# Mutating a nanobody against pyridoxamine 5'-phosphate oxidase

The target is pyridoxamine 5'-phosphate oxidase from Actinomycetota.

Target sequence: MEIDEARMEVLSEQECLKLLGSVAVGRVVYTVRALPAVQPVNFVVDSGGVVFRTGEGTKFALAVRGAIVAFEADEFDLENRTGWDVTVTGHAREIHDPQEVARLRRVLRPWAPGVKEHFIRIAPEIVTGRRLVRPAVEAPAEER

Starting nanobody, numbered sequentially: EVQLVESGGGLVQAGGSLRLSCVASGIIVEKFLMAWYRQPPGNERDWVATIRRLSIDYADSVKGRFTVSRDNAKNTLYLQMNSLEPEDTATYYCWDQFSQIWGQGTLVTVSS

All structures and binding changes here are computed predictions, not experimental observations.

## G26E and K31T

Problem: Where does the G26E/K31T mutant stand against the parent sequence in predicted binding?

Solution: Behind it. In the parent, the backbone of Gly26 in CDR1 hydrogen-bonds to the target's Lys18, while nearby Lys31 rests on target Ser22 and forms a salt bridge with Glu75. Threonine cannot make that bridge, and glutamate restricts the backbone more than glycine. The mutant has no reliable pose, so the cause stays open.

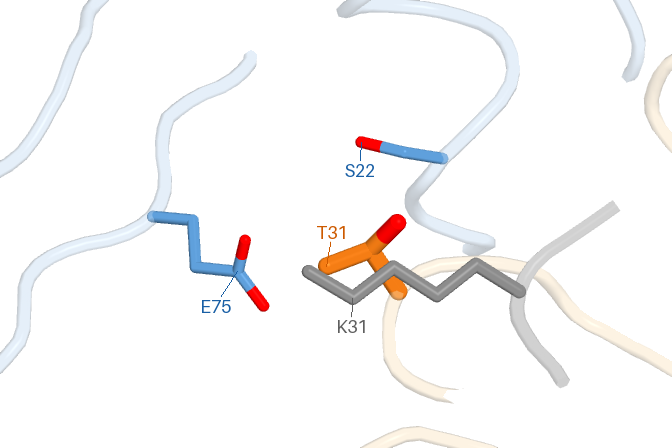
K31T beside target Ser22 and Glu75, with the old side chain gray, the new one orange and target residues blue. Here and below, any dashes link polar atoms that lie close in one sampled model; the text goes by what most predictions agree on, which may be fewer bonds.

## L33W and T50Q

Problem: Do L33W and T50Q strengthen the binder's predicted hold on the target?

Solution: No, it weakens. Leu33 in CDR1 sits against the target's Val107, and Thr50 in CDR2 hydrogen-bonds to the backbone of target Arg106. Both replacements are larger and may crowd this spot, though the mutant cannot be placed with confidence.

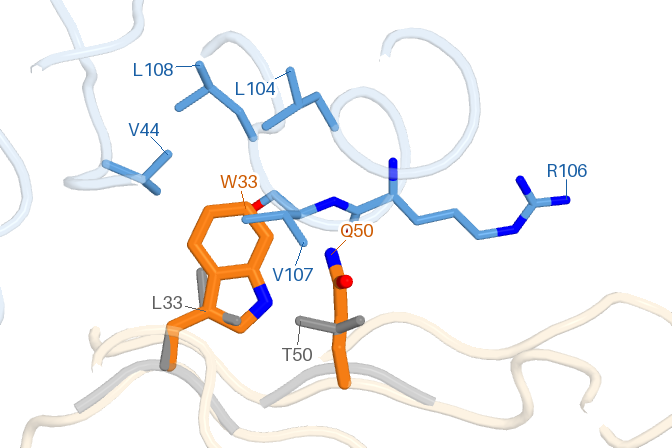
L33W and T50Q overlaid on the parent's pose, near target Arg106 and Val107.

## K31T and R52Q

Problem: In which direction do K31T and R52Q push predicted binding?

Solution: Sharply upward. Thr31 keeps the contact with target Ser22 but gives up the salt bridge to Glu75. In CDR2, Arg52 hydrogen-bonds to the backbone of target Arg106 and Val107, at the price of lying near the positive Arg109. Neutral Gln52 settles against target Ala24 instead.

Relief of charge repulsion plausibly helps, although the two mutations are not tested separately. Both join the parent sequence.

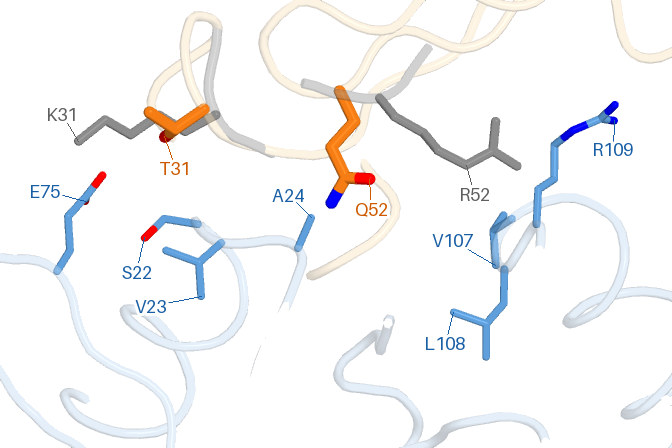
R52Q and K31T with target Ser22, Ala24, Glu75 and Arg109.

## T31K and Q97F

Problem: Assess whether T31K and Q97F damage predicted binding.

Solution: They do, badly. Lys31 regains its salt bridge to target Glu75. In CDR3, Phe97 still touches the target's Val44 and Val107 and adds Asp46, but Gln97's hydrogen bond to the Val45 backbone is gone. The binder's Gln100 also loses its bond to Asp46. This target strand may need a polar partner, and the restored bridge does not rescue the pair.

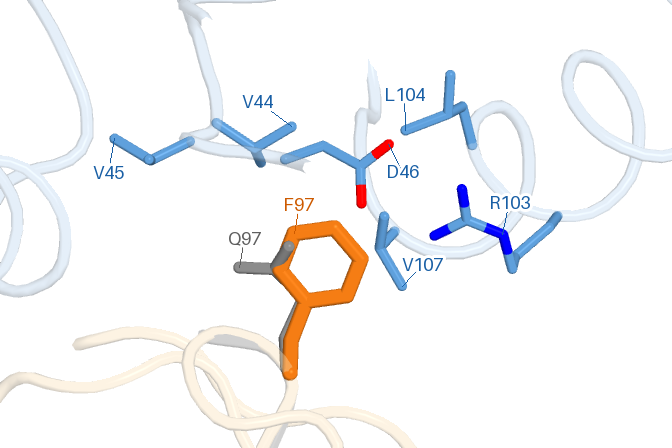
Q97F among target Val44, Val45, Asp46 and Val107.

## F32Y and L33F

Problem: How does the F32Y/L33F mutant compare with the parent in modelled binding?

Solution: It falls far behind. The parent's Phe32 lies across Lys18, Gly21 and Ser22 of a target helix, and Leu33 meets target Val107. An added hydroxyl and a bulkier ring could overfill this close fit, but no dependable pose emerges to confirm it.

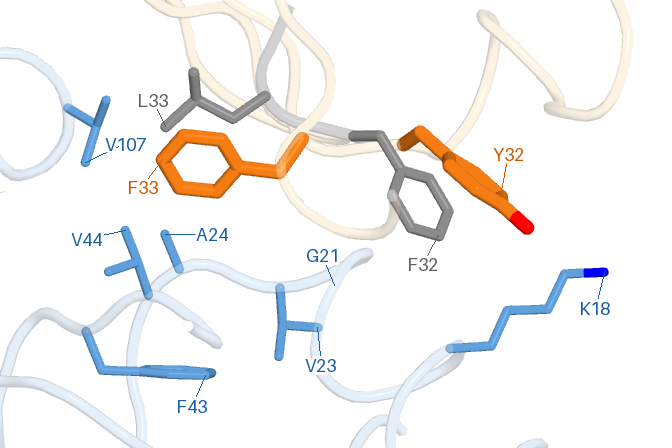
L33F and F32Y near target Lys18, Gly21 and Val107.

## T31E

Problem: Does T31E tighten the predicted grip on the target?

Solution: No, it loosens it greatly. Thr31 rests on target Ser22, and the mutant's placement is uncertain. Since lysine here can reach the target's Glu75, a glutamate may be close enough to be repelled by it.

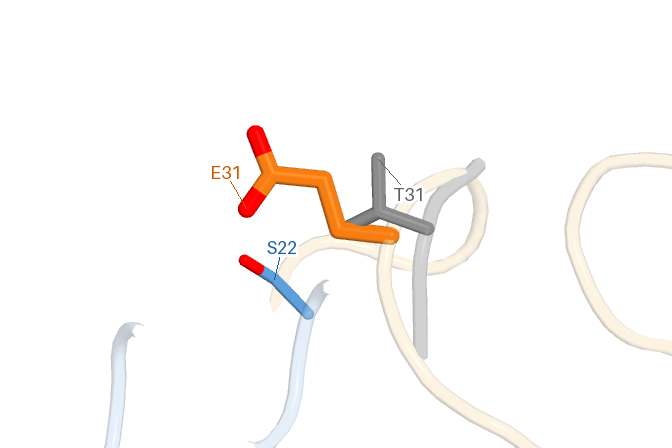
T31E superimposed on the parent's pose, beside target Ser22.

## R53H

Problem: Which way does R53H move computed binding?

Solution: Downward. Arg53 in CDR2 hydrogen-bonds to the backbone of target Ser22 and pairs with Glu75. His53 does neither and only grazes Ser22, Val23 and Ala24. Shorter and mostly uncharged, histidine probably lacks both the reach and the charge this site rewards.

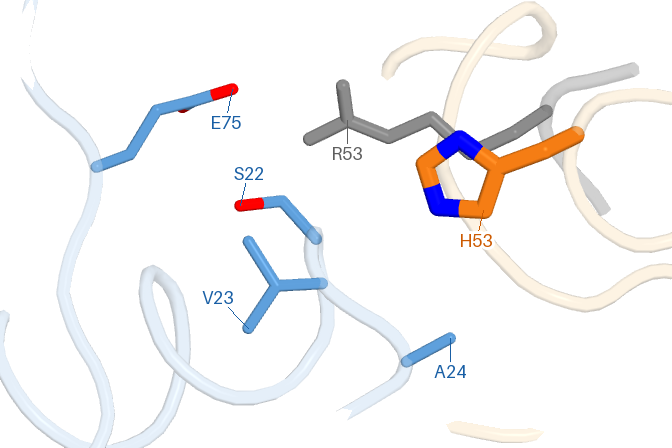
R53H with target Ser22, Val23, Ala24 and Glu75.

## G26L

Problem: Assess whether G26L harms predicted binding.

Solution: It does, severely, and the mutant finds no convincing pose. Gly26 bonds to target Lys18 through its backbone, which leucine could in principle also do. As glutamate here accompanies a loss too, the loop may depend on glycine's flexibility or small size.

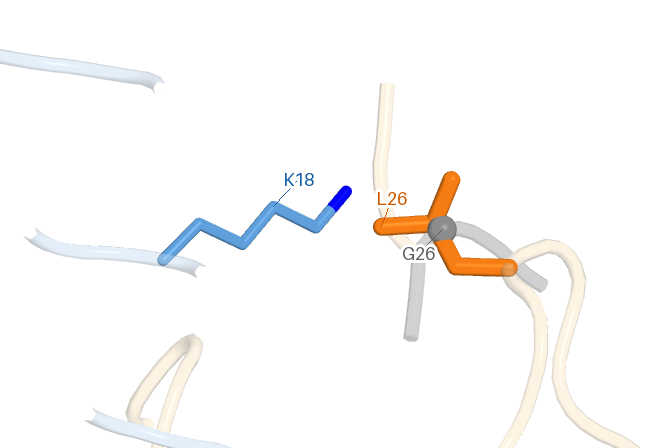
G26L laid over the parent's pose, next to target Lys18.

## G26P and Q97E

Problem: Where does the G26P/Q97E mutant stand against the parent in expected binding?

Solution: Far behind, with its position on the target unresolved. Proline stiffens the backbone where Gly26 bonds to target Lys18. Glutamate brings negative charge near target Asp46, where Gln97 contacts Val44 and Val107 and bonds to the Val45 backbone. Either change could be responsible.

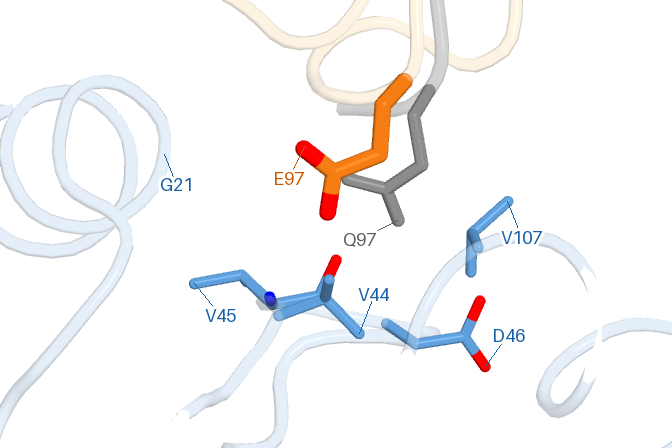
Q97E overlaid on the parent's pose, near target Val44, Val45, Asp46 and Val107.

## S55L and S99N

Problem: Do S55L and S99N strengthen predicted binding?

Solution: Yes, they do. Ser55 in CDR2 has no lasting contact, whereas Leu55 leans on the target's Trp111, a natural partner for a hydrophobic side chain. Position 99 in CDR3 makes no consistent contact as either residue, so leucine is the likelier contributor, though it is not tested alone.

The binder's Gly26 loses its hydrogen bond to target Lys18, which suggests that bond is dispensable. Both mutations are carried forward.

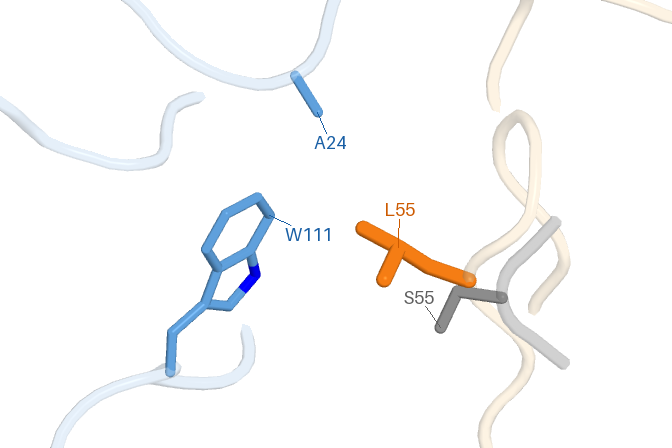
S55L with target Ala24 and Trp111.

## F32M and L33T

Problem: In which direction do F32M and L33T shift modelled binding?

Solution: Steeply downward. Met32 keeps Phe32's contacts with target Gly21 and Ser22 but misses Lys18. Thr33 merely brushes Gly21 and Val107, where Leu33 sits against the latter. The binder's framework Trp47 also leaves target Arg109.

The binder's Thr50 and Gln52 gain hydrogen bonds to the backbone of target Arg106 and Phe43, respectively, but these apparently cannot replace the lost hydrophobic packing.

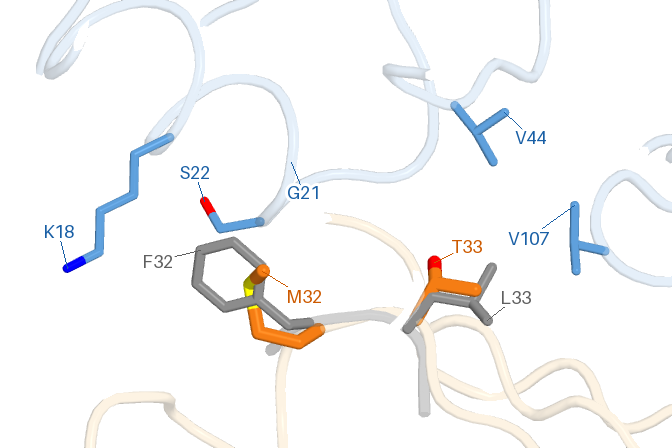
F32M and L33T facing target Lys18, Gly21, Ser22 and Val107.

## Q100R

Problem: Assess whether Q100R damages predicted binding.

Solution: It doesn't; binding is predicted to improve. Gln100 in CDR3 hydrogen-bonds to target Asp46. Arg100 forms salt bridges with the target's Asp46 and Glu100 and a hydrogen bond with its Ser47, which seems to outweigh the nearby positive charge of target Arg103.

Elsewhere, the binder gains hydrogen bonds from Thr50 to the Arg106 backbone, Gln52 to the Gly21 backbone and Gln97 to Asp46, while its Trp95 leaves Val107. Q100R enters the parent sequence.

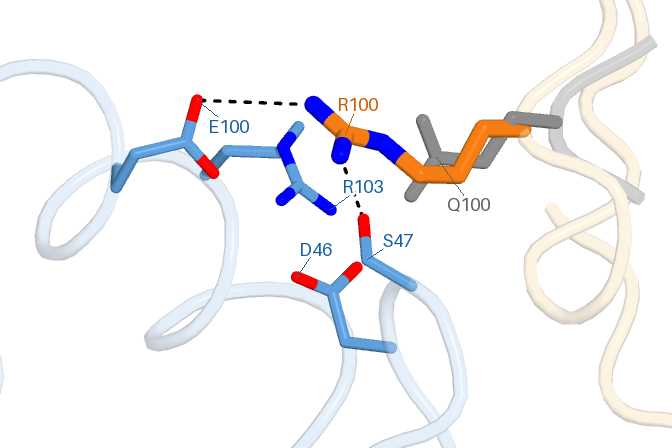
Q100R among target Asp46, Ser47, Glu100 and Arg103.

## F32R and Q52I

Problem: How does the F32R/Q52I mutant fare against the parent in predicted binding?

Solution: Much worse. Arginine replaces Phe32's ring with a positive charge near target Lys18. Gln52 now touches target Ala24 and bonds to the backbone of Gly21 and Val23, and isoleucine's side chain cannot hydrogen-bond. Both are plausible costs, but the pose is too uncertain to tell.

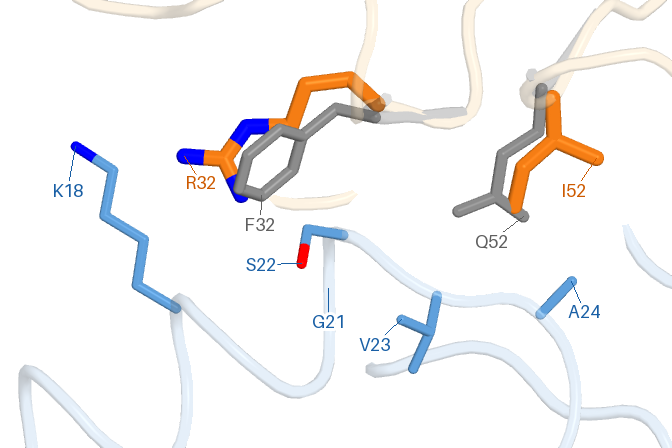
Q52I and F32R superimposed on the parent's pose, near target Lys18, Gly21, Val23 and Ala24.

## T31L and Q97E

Problem: Do T31L and Q97E strengthen the computed hold on the target?

Solution: No, it becomes far weaker. Leu31 touches target Ser22 just as threonine does. Glu97 gains a salt bridge with target Arg103, but loses Gln97's hydrogen bonds to the Val45 backbone and Asp46, and now faces Asp46 with a like charge. The binder's Thr50 and Gln52 also lose their bonds to target Arg106 and Gly21. The contacts point toward Q97E, without clearing T31L.

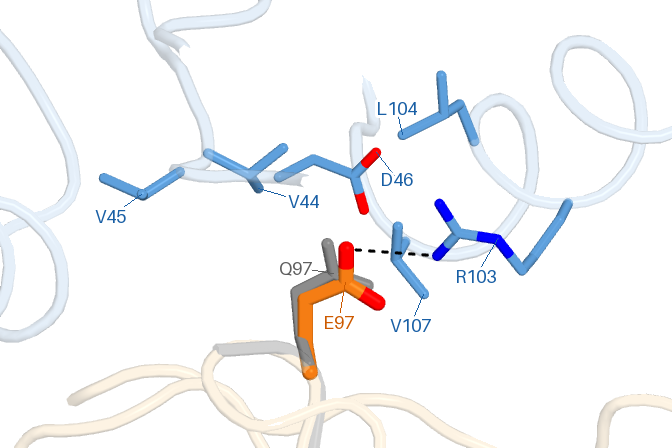
Q97E beside target Val45, Asp46 and Arg103.

## F32W and R100Q

Problem: Which way do F32W and R100Q push expected binding?

Solution: A long way down. Trp32 touches target Lys18 and Ser22 but loses Phe32's contact with Gly21, and the binder's Gln52 loses its bond there too. Gln100 trades both of arginine's salt bridges and its Ser47 bond for a hydrogen bond to target Asp46. That undoes an earlier gain, and the larger ring may add to the cost.

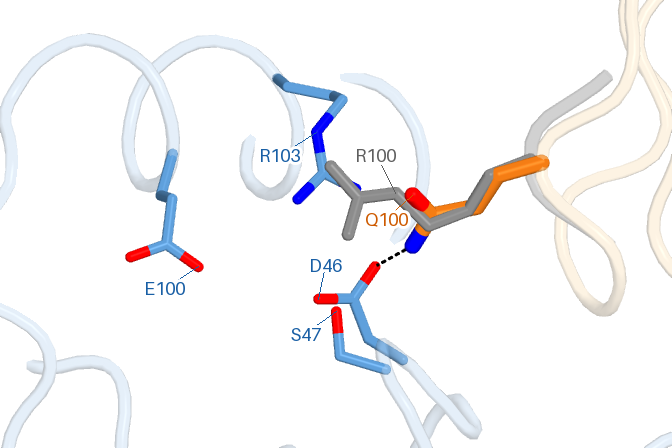
R100Q with target Asp46, Ser47, Glu100 and Arg103.

## L55G and R100Q

Problem: Assess whether L55G and R100Q hurt predicted binding.

Solution: They do. Gly55 gives up leucine's contact with target Trp111 and only skims Arg109, while Gln100 again bonds to target Asp46 alone. The binder's Gln52 switches from the backbone of Gly21 and Val23 to that of Val107, its Leu54 picks up Ala24 and Asn42, and its Trp47 leaves Arg109. Reverting position 100 should cost something by itself, so glycine's share is unclear.

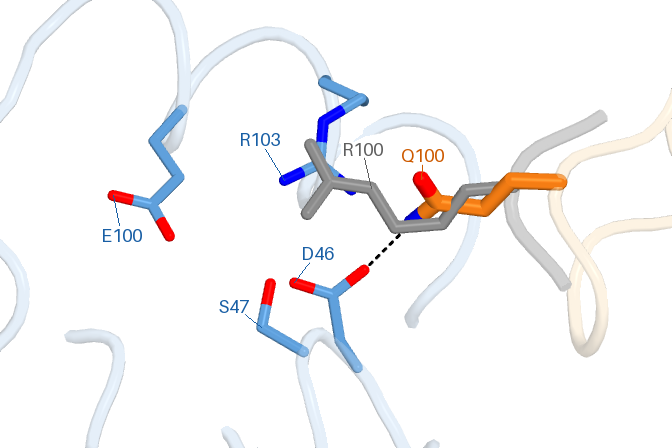
R100Q near target Asp46, Ser47, Glu100 and Arg103.

## L33R

Problem: Where does the L33R mutant stand against the parent in modelled binding?

Solution: Behind it. In place of leucine's packing on target Val107, Arg33 touches Val44 and hydrogen-bonds to the backbone of Phe43 and Val107. The binder's Trp95 and Gln97 also reach Val107. However, its Thr50 and Gln97 lose their bonds to target Arg106 and Asp46, and its Lys63 approaches the positive Arg109. Burying a charge among valines may cost more than the new bonds repay.

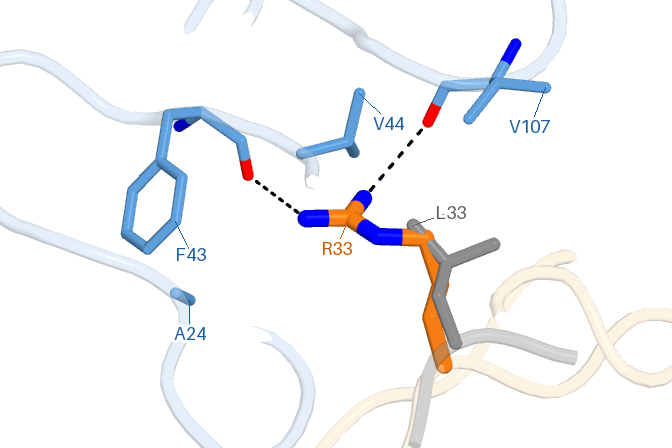
L33R among target Phe43, Val44 and Val107.

## D57V and R100V

Problem: Do D57V and R100V strengthen predicted binding?

Solution: No, they weaken it drastically, and no trustworthy pose is found. Asp57 in CDR2 lies against the target's Arg109, and Arg100 pairs with the target's Asp46 and Glu100. Valines remove the complementary charge at both sites, a likely though unconfirmed explanation.

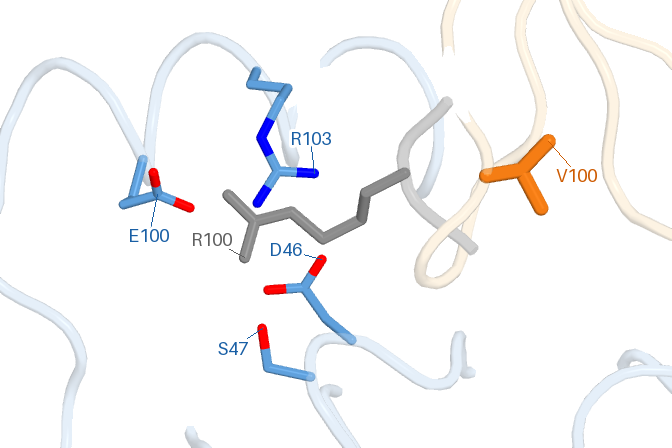
R100V laid over the parent's pose, near target Asp46, Ser47, Glu100 and Arg103.

## The resulting design

The best design carries K31T, R52Q, S55L, S99N and Q100R. It is predicted to bind far better than the starting nanobody, with a confidently modelled interface.

Final sequence: EVQLVESGGGLVQAGGSLRLSCVASGIIVETFLMAWYRQPPGNERDWVATIQRLLIDYADSVKGRFTVSRDNAKNTLYLQMNSLEPEDTATYYCWDQFNRIWGQGTLVTVSS

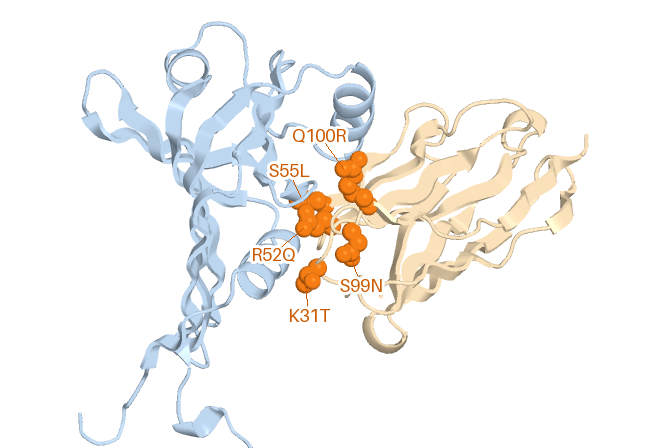
The whole final complex, with the target pale blue, the binder pale orange and side chains that differ from the start as orange spheres.

## What this target wants from a binder

The predictions favor well-fitted hydrophobic side chains at several binder positions: Phe32 and Phe98 on the target helix around Lys18 and Gly21, Leu33 on Val107, and Leu55 on Trp111. The binder's Trp47 adds packing against Arg106 and Arg109.

They favor neutral, polar residues where the target exposes its backbone: Thr50 for Arg106, Gln52 for Gly21 and Val23, and Gln97 for Val45 as well as the Asp46 side chain. A small Thr31 suffices against target Ser22.

Charge is favored where it meets its opposite. The binder's Arg53 pairs with Glu75, and its Arg100 with Asp46 and Glu100, each supported by a single mutation. Its Asp57 lies against Arg109.

The predictions argue against glutamate at binder positions 31 and 97, arginine at 33 and probably 52, and replacing Gly26. Every mutant that alters Phe32 or Leu33 also loses ground, though most carry two changes. An extra salt bridge or hydrogen bond is not favored when it comes at the expense of the packing and bonds around it.